Target, a Bacteroidota protein containing a type I restriction enzyme R protein N-terminal domain: MIAIDFLGNSLQLRKHEGKTQVYDTVRRKWIALTPEEHVRQYLLQYLINTLQYPPSLIAVEKQIKLGSLAKRFDIVVYNREEHSPWLLAECKAPDVDINNNTLNQLLQYHNSLQCRYWLLCNGREAFCADASDTANIKWLETLPAYNG

Starting binder, a nanobody numbered sequentially along its chain: QVQLVESGGGSVQAGGSLRLSCAASGYTLSSVIVGWFRQAPGKEREGVAALNTVDGTTYYADSVKGRFTVSLDNAKNTVYLQMNSLKPEDTALYYCAALVGLTSRPLDEKYYSYWGQGTQVTVSA

Modelled complex:
């Protein structure tokens, strides 16, 4: 399990027609603030501002093809030259319990992607796997530095 | 780094009032839930009150409704717990905590990742 200090970064919030919205700096638009979106936006800002992942290589709510199926991932971080996935992240609302088995099931189901890092986060817990060898998953204690 | 520091605890007779403060440093309280928890000797820690700093929504345990009020002073980056009509059973170590995100159960301590050290409240009969 990884400890993430989300409060090192702030979010841009506004009220619009009685609803709270958050600004997504990658998609450059205001999004309705839901419990899951709140977690996603904090994680996004952590990756960009704390870990300094390159924003031009990040996509949010991106559909990735898996043979004949497509899966939408909450955050995709690409390799620099191949434009292939380097890290895939899924966010859950804080009310949703997660564990490393939850993440392992996700990455094994989608193992044809050949993405190195897999991240699952609910705002209070985070799990990150190095899946360079899917038969021998390495569970990380910190998020990786960007080296894609 | 984020720090939460409680103050305002002390001794008071039953029926009295106290106001607890939770001062935050290293983060402006603007998109978190701040909770107040208490632990009496020999008991489990329990949620007392919470404030969603995004929309101002407040939450209270049944045992304190109508007696306790939670509020935020943006200028001082401080959350308050006003405790009125205090009872001996309110005697406890009171903690301030913060969580990232939104939850339907803001009085459940498992959602909170940031904790203060606590301030003692003692209510004598």
């Amino acid at each position: 399990m990884i400890a993430i200090d989300f409060l090192g970064n702030s979010l841009q919030l506004r009220k619009h027609e009685g609803k709270t919205q958050v600004y997504d700096t990658v998609r450059r638009k205001w999004i309705a603030l839901t419990p899951e979106e709140h977690v996603r936006q904090y994680l996004l800002q952590y990756l960009i501002n704390t870990l300094q992942y390159p924003p031009s290589l990040i996509a949010v709510e991106k559909q990735i093809k898996l043979g004949s199926l497509a899966k939408r991932f909450d955050i995709v971080v690409y390799n620099r030259e191949e434009h292939s996935p380097w890290l895939l992240a899924e966010c859950k609302a804080p009310d949703v319990d997660i564990n490393n088995n939850t993440l392992n099931q996700l990455l094994q189901y989608h193992n044809s992607l050949q993405c190195r890092y897999w991240l699952l986060c609910n705002g209070r817990e985070a799990f990150c796997a190095d899946a360079s060898d899917t038969a021998n998953i390495k569970w990380l204690e910190t998020l990786p530095a960007y080296n894609g | 780094q984020v720090q939460l520091v409680e103050s305002g605890g002390g001794s008071v007779q039953a029926g009295g009032s106290l106001r607890l403060s939770c001062a935050a440093s290293g983060y402006t309280l603007s998109s978190v839930i701040v909770g107040w928890f208490r632990q009496a000797p020999g008991k489990e820690r329990e949620g007392v009150a919470a404030l969603n700093t995004v929309d101002g929504t407040t939450y209270y345990a049944d045992s304190v409704k109508g007696r306790f009020t939670v509020s935020l002073d943006n200028a001082k980056n401080t959350v308050y717990l006003q405790m009125n009509s205090l009872k001996p059973e309110d005697t406890a170590l009171y903690y301030c905590a913060a969580l990232v995100g939104l939850t339907s159960r803001p009085l459940d301590e498992k959602y909170y990742s940031y904790w203060g050290q606590g301030t003692q409240v003692t209510v004598s009969a």

The site includes a hydrophobic patch formed by the target's Phe6, Leu7 and Tyr42, with Pro35 and His38 on the same helix as Tyr42. Target loops add the charged residues Asp95, Asp97 and Arg124. The binder engages this surface mainly through CDR1 and CDR3.

All structures and outcomes here come from prediction, with no affinity measured. Each mutant is compared with the working design, the best so far, which is initially the starting binder.

The first mutant is p.Ser104Pro. This CDR3 serine hydrogen-bonds to the target's Asp95 through both backbone and side chain. Computed binding goes down sharply, and no reliable complex emerges. Proline has neither a hydroxyl nor a backbone NH, so it probably forfeits both bonds.

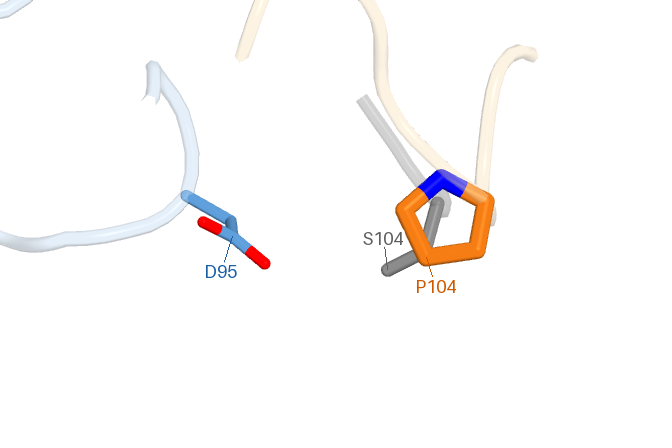
The p.Ser104Pro mutation beside the target's Asp95, with the old side chain gray, the new one orange and target residues blue. Dashes in these pictures mark polar contacts in a single prediction; the description keeps to bonds found in a majority of the models.

Next is p.Ser30Ile + p.Val54Leu + p.Tyr114His. Ser30 grazes the target's Leu13, Val54 in CDR2 rests on Leu13 and Thr20, and Tyr114 in CDR3 lies against Leu7 while hydrogen-bonding to Asp5 and the backbone of Phe6 and Leu7. Computed binding drops steeply, leaving the binder's placement uncertain. Losing the tyrosine's bonds is a plausible cause, but the three mutations cannot be separated.

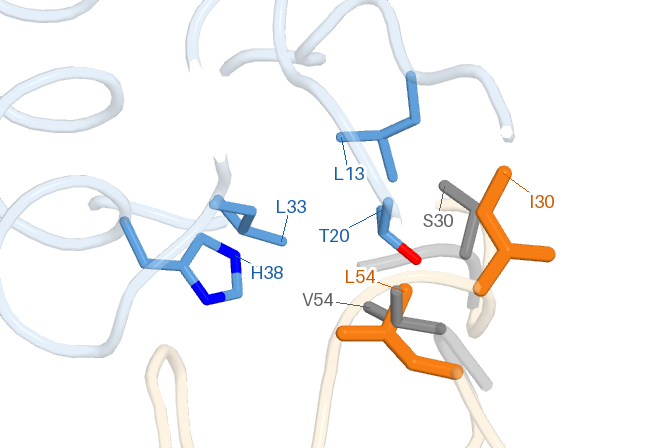
The p.Val54Leu and p.Ser30Ile mutations near the target's Leu13, Thr20, Leu33 and His38.

In CDR1, p.Tyr27Leu replaces a ring that contacts the target's Leu7 and hydrogen-bonds to Tyr42. The result is a large fall in computed binding, with no dependable pose. Leucine's side chain cannot hydrogen-bond, which may matter while this position supplies a bond to Tyr42.

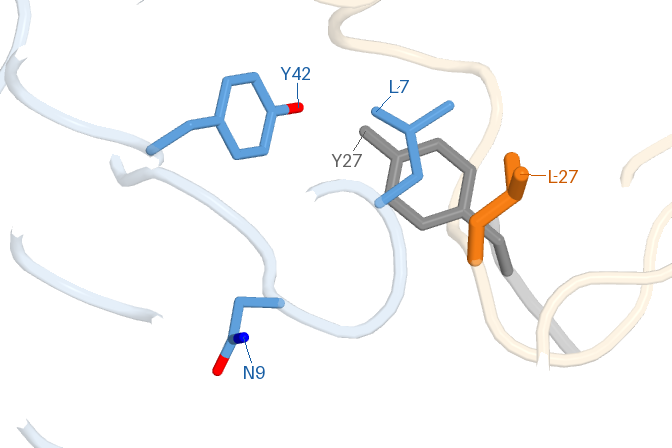
The p.Tyr27Leu mutation with the target's Leu7, Asn9 and Tyr42.

Now consider p.Val100Thr + p.Ser104Asn + p.Tyr111Gln, all in CDR3. Val100 sits on the target's hydrophobic patch, Ser104 bonds to Asp95, and Tyr111 lies across Pro94, Asp95 and Arg124. Computed binding goes far down, and the model cannot settle on an interface. Two packing residues become more polar at once, which may be costly, though no single mutation can be blamed.

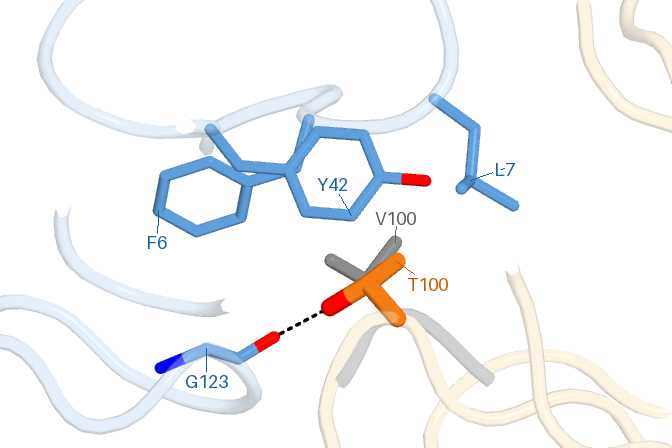
The p.Val100Thr mutation with the target's Phe6, Leu7, Tyr42 and Gly123.

The mutant p.Pro106Ser + p.Asp108Pro + p.Ser113Lys alters two CDR3 residues without lasting target contacts, plus a serine that skims the target's Gly123 and Arg124. Computed binding falls heavily, and no trustworthy pose is found. Moving a proline could reshape the loop, and the lysine brings positive charge near Arg124; either might contribute.

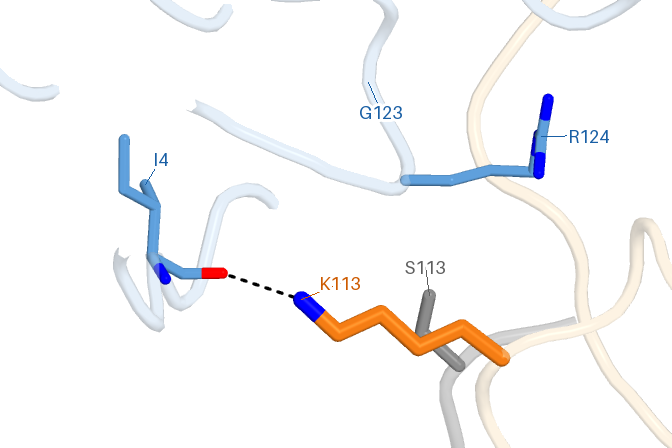
The p.Ser113Lys mutation near the target's Ile4, Gly123 and Arg124.

With p.Thr103Tyr, a CDR3 threonine that hydrogen-bonds to the target's Asp95 becomes aromatic. Computed binding goes down. The ring leans on Asp95 without bonding to it, and the binder's Ser104 loses both of its bonds there too. The carboxylate appears to suit small hydrogen-bond donors better than bulk.

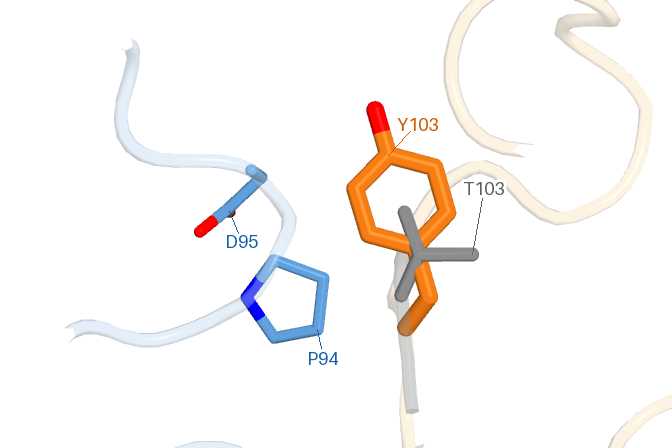
The p.Thr103Tyr mutation beside the target's Pro94 and Asp95.

Its neighbor changes in p.Leu102Asn, where the leucine packs against the target's Pro35 and His38. Computed binding goes up, and this becomes the working design. Asparagine only brushes Pro35, His38 and Pro94, so the contacts do not explain the gain.

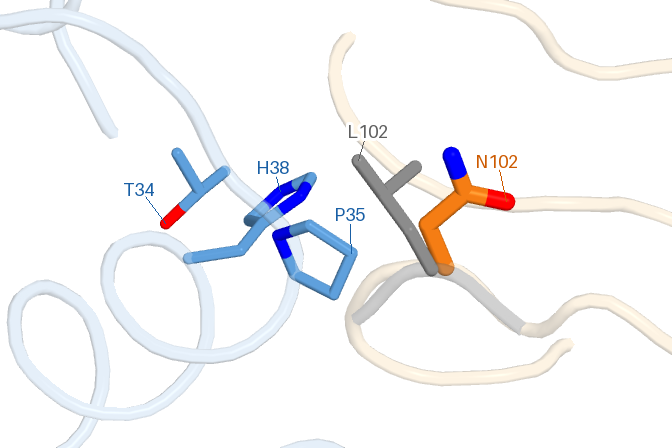
The p.Leu102Asn mutation with the target's Thr34, Pro35 and His38.

Then p.Ser113Lys appears alone, at the edge of the target's Gly123 and Arg124. Down goes computed binding, by a wide margin. The lysine bonds to the backbone of the target's Ile4 and lies against Arg124, while the binder's Tyr27 and Tyr114 lose their bonds to Tyr42 and Asp5. Crowding a long, positive side chain against an arginine is a likely cost.

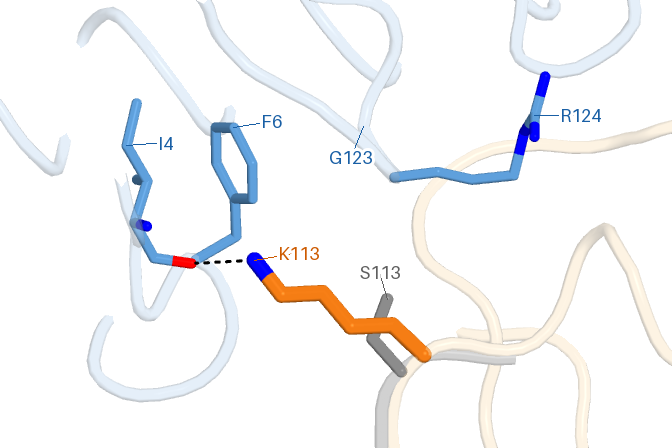
The p.Ser113Lys mutation with the target's Ile4, Phe6, Gly123 and Arg124.

In p.Thr28Ser + p.Val100Ile + p.Arg105Pro, only the valine starts with steady contacts, on the target's Phe6, Leu7 and Tyr42. Computed binding declines sharply. Ile100 reaches the target's Gly123 as well, and Ser28 grazes Ser10. However, the binder's Tyr27 loses its bond to Tyr42, and Thr103 and the Ser104 backbone let go of Asp95. The adjacent proline may distort that stretch of CDR3, but its effect is not isolated.

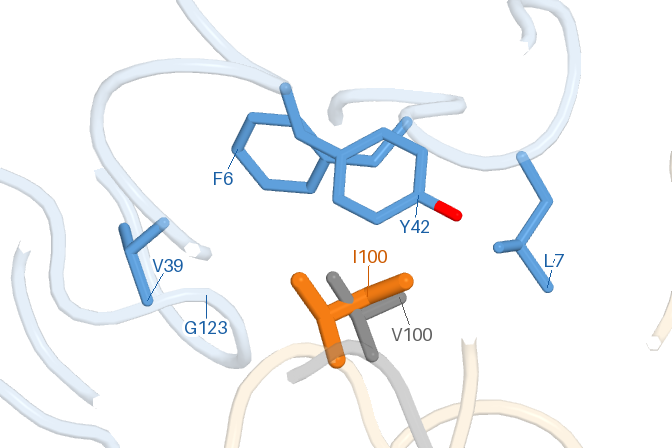
The p.Val100Ile mutation with the target's Phe6, Leu7, Val39, Tyr42 and Gly123.

The mutation p.Leu99Gly removes a CDR3 side chain that has no consistent contact with the target. There is a large drop in computed binding, and the pose becomes unreliable. Direct contacts offer no explanation; the leucine may brace the loop, which glycine would loosen.

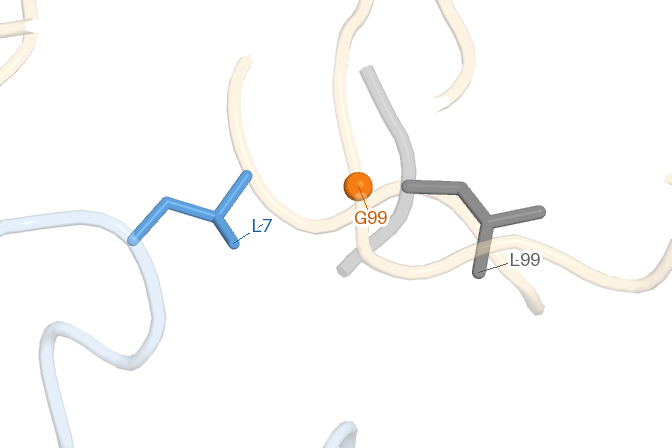
The p.Leu99Gly mutation, shown with the target's Leu7.

With p.Tyr111Phe, the ring covering the target's Pro94, Asp95 and Arg124 loses its hydroxyl. Computed binding rises, so the working design now carries Asn102 and Phe111. Phenylalanine touches the same residues. The hydroxyl had no hydrogen bond to the target, and removing it may spare the cost of burying a polar group.

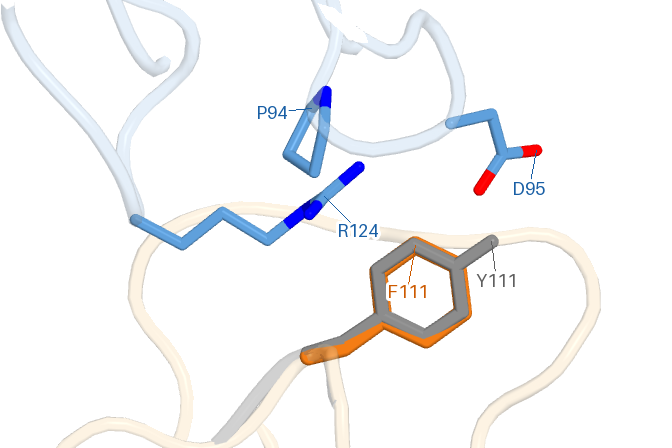
The p.Tyr111Phe mutation against the target's Pro94, Asp95 and Arg124.

Next comes p.Ser31Gln + p.Val100Ile + p.Asn102Leu. Ser31 in CDR1 hydrogen-bonds to the target's His38 and Tyr42, Val100 occupies the hydrophobic patch, and Asn102 lightly touches Pro35, His38 and Pro94. Computed binding goes up, and all three mutations enter the working design.

Gln31 still bonds to His38 and Tyr42, and it extends to pack on the target's Leu11 and Leu13 and bond to the Leu11 backbone. Ile100 adds contacts with His38 and Gly123, the restored Leu102 covers Leu33, Pro35 and His38, and the binder's Gly101 gains a backbone bond to His38. This wider coverage probably outweighs the loss of the bonds from Tyr27 to Tyr42 and Tyr114 to Asp5, and of the binder's Val32 contact with Leu7. The credit belongs to the combination.

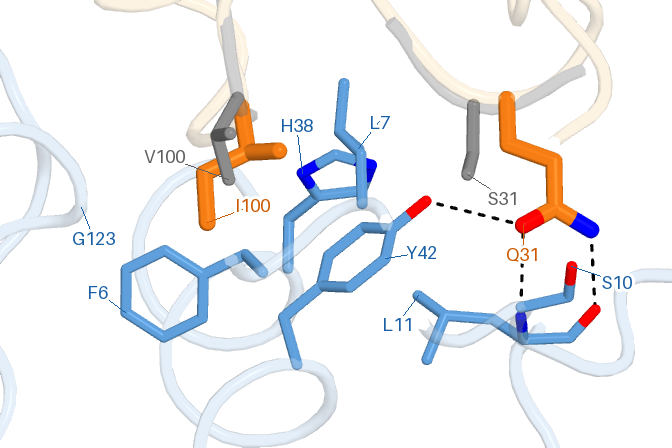
The p.Val100Ile and p.Ser31Gln mutations with target residues including Phe6, Leu7, Leu11, His38 and Tyr42.

The mutant p.Leu102His + p.Ser113Tyr + p.Tyr114Ile replaces that leucine, the serine skimming the target's Gly123 and Arg124, and the tyrosine now lying on Leu7 and bonded to the backbone of Ile4, Phe6 and Leu7. Computed binding goes down steeply. His102 keeps only Pro35, while Tyr113 and Ile114 both touch Leu7 without making those backbone bonds. Lost bonds and thinner packing may share the blame.

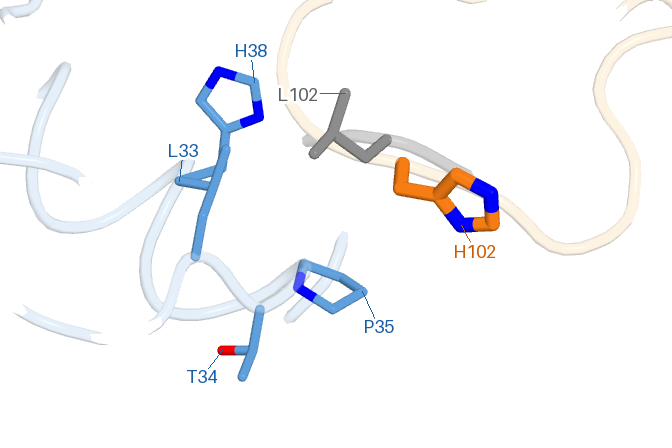
The p.Leu102His mutation with the target's Leu33, Thr34, Pro35 and His38.

In p.Ile100Thr, the residue contacting the target's Phe6, Leu7, His38, Tyr42 and Gly123 becomes smaller and polar. A large fall in computed binding follows. Threonine still touches the hydrophobic patch and makes a backbone bond to His38, but the binder's Gln31 loses its bonds to His38 and Tyr42, and Gly101 its bond to His38. A fully nonpolar side chain seems to suit this patch and help seat nearby residues.

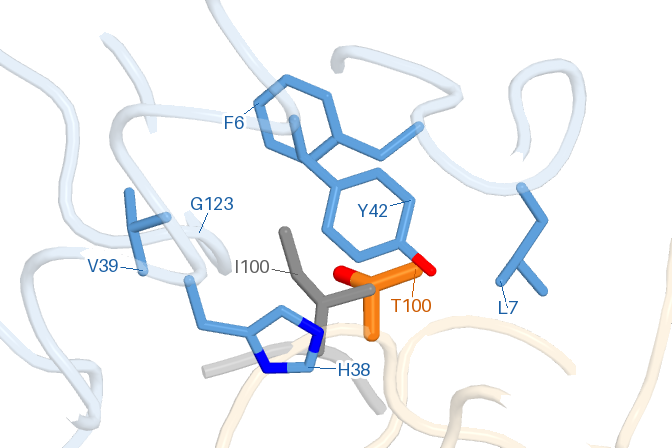
The p.Ile100Thr mutation with the target's Phe6, Leu7, His38, Val39, Tyr42 and Gly123.

The mutation p.Ser113Gly strips away the serine's side chain at the margin of the target's Gly123 and Arg124. Computed binding holds about level, and the working design keeps serine. Glycine has no steady target contact, and the binder's Tyr114 regains its bond to Asp5. The serine's light touch apparently contributes little.

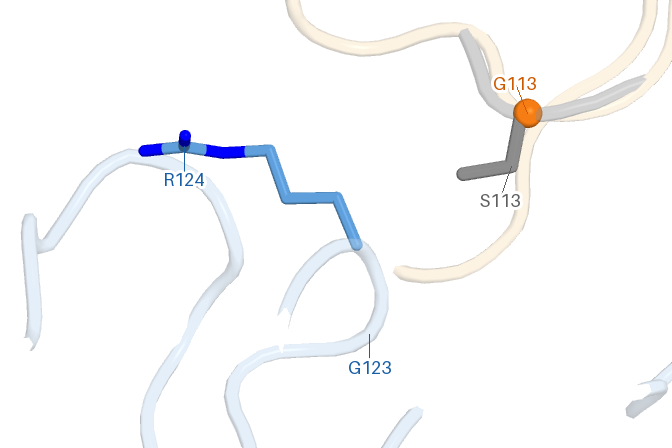
The p.Ser113Gly mutation near the target's Gly123 and Arg124.

With p.Tyr27Thr, the tyrosine being replaced now only packs on the target's Leu7. Computed binding is essentially unchanged, and the mutation is not carried forward. Threonine keeps that packing and bonds to the Leu7 backbone, while the binder's Tyr114 again bonds to Asp5. Unlike the earlier leucine, it offers a hydroxyl and has no Tyr42 bond to replace; either difference could explain the tolerance.

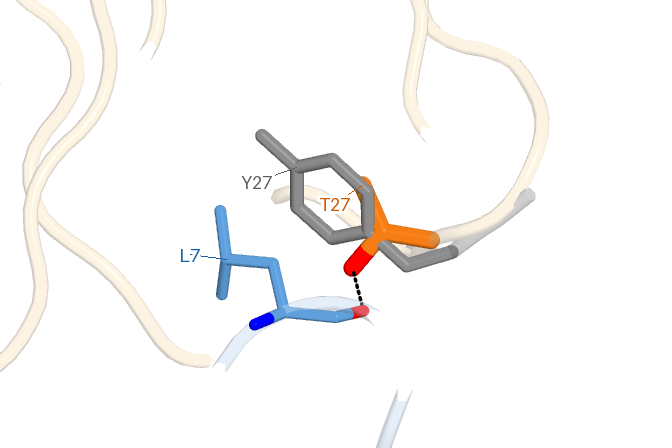
The p.Tyr27Thr mutation beside the target's Leu7.

The best design overall is p.Ser31Gln + p.Val100Ile + p.Tyr111Phe relative to the start, with position 102 back to leucine. Its computed binding is far above the starting binder's, and its interface is predicted with confidence.

Final sequence: QVQLVESGGGSVQAGGSLRLSCAASGYTLSQVIVGWFRQAPGKEREGVAALNTVDGTTYYADSVKGRFTVSLDNAKNTVYLQMNSLKPEDTALYYCAALIGLTSRPLDEKFYSYWGQGTQVTVSA

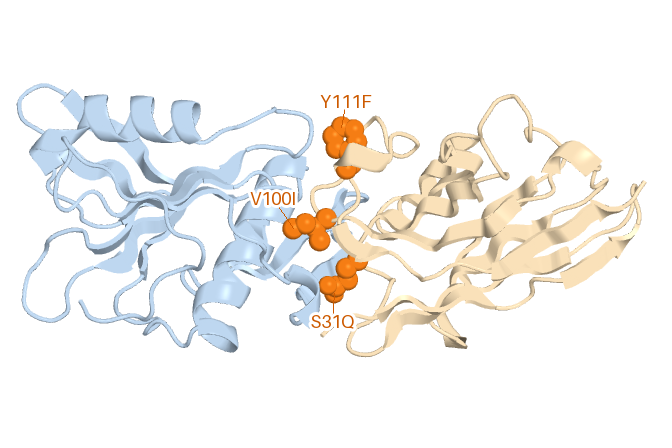
The final complex, with the target pale blue, the binder pale orange and side chains that differ from the start as orange spheres.

For this target, the predictions favor a nonpolar side chain at binder position 100 against Phe6, Leu7 and Tyr42, and phenylalanine at 111 over Pro94, Asp95 and Arg124. They favor small hydroxyl-bearing residues at 103 and 104 for the target's Asp95. The best design also has Gln31 linking the target's Leu11, His38 and Tyr42, Tyr114 bonding to the backbone around Phe6, and Lys110 forming a salt bridge with Asp97, although none of these is tested alone. Binder position 102 accepts leucine or asparagine depending on context, 27 accepts tyrosine or threonine in the best design, and 113 does well staying small.

The predictions disfavor threonine at binder position 100, tyrosine at 103, proline at 104, lysine at 113 and, at least in the starting binder, leucine at 27. They also warn against glycine at 99, where a side chain with no steady target contact still appears to matter.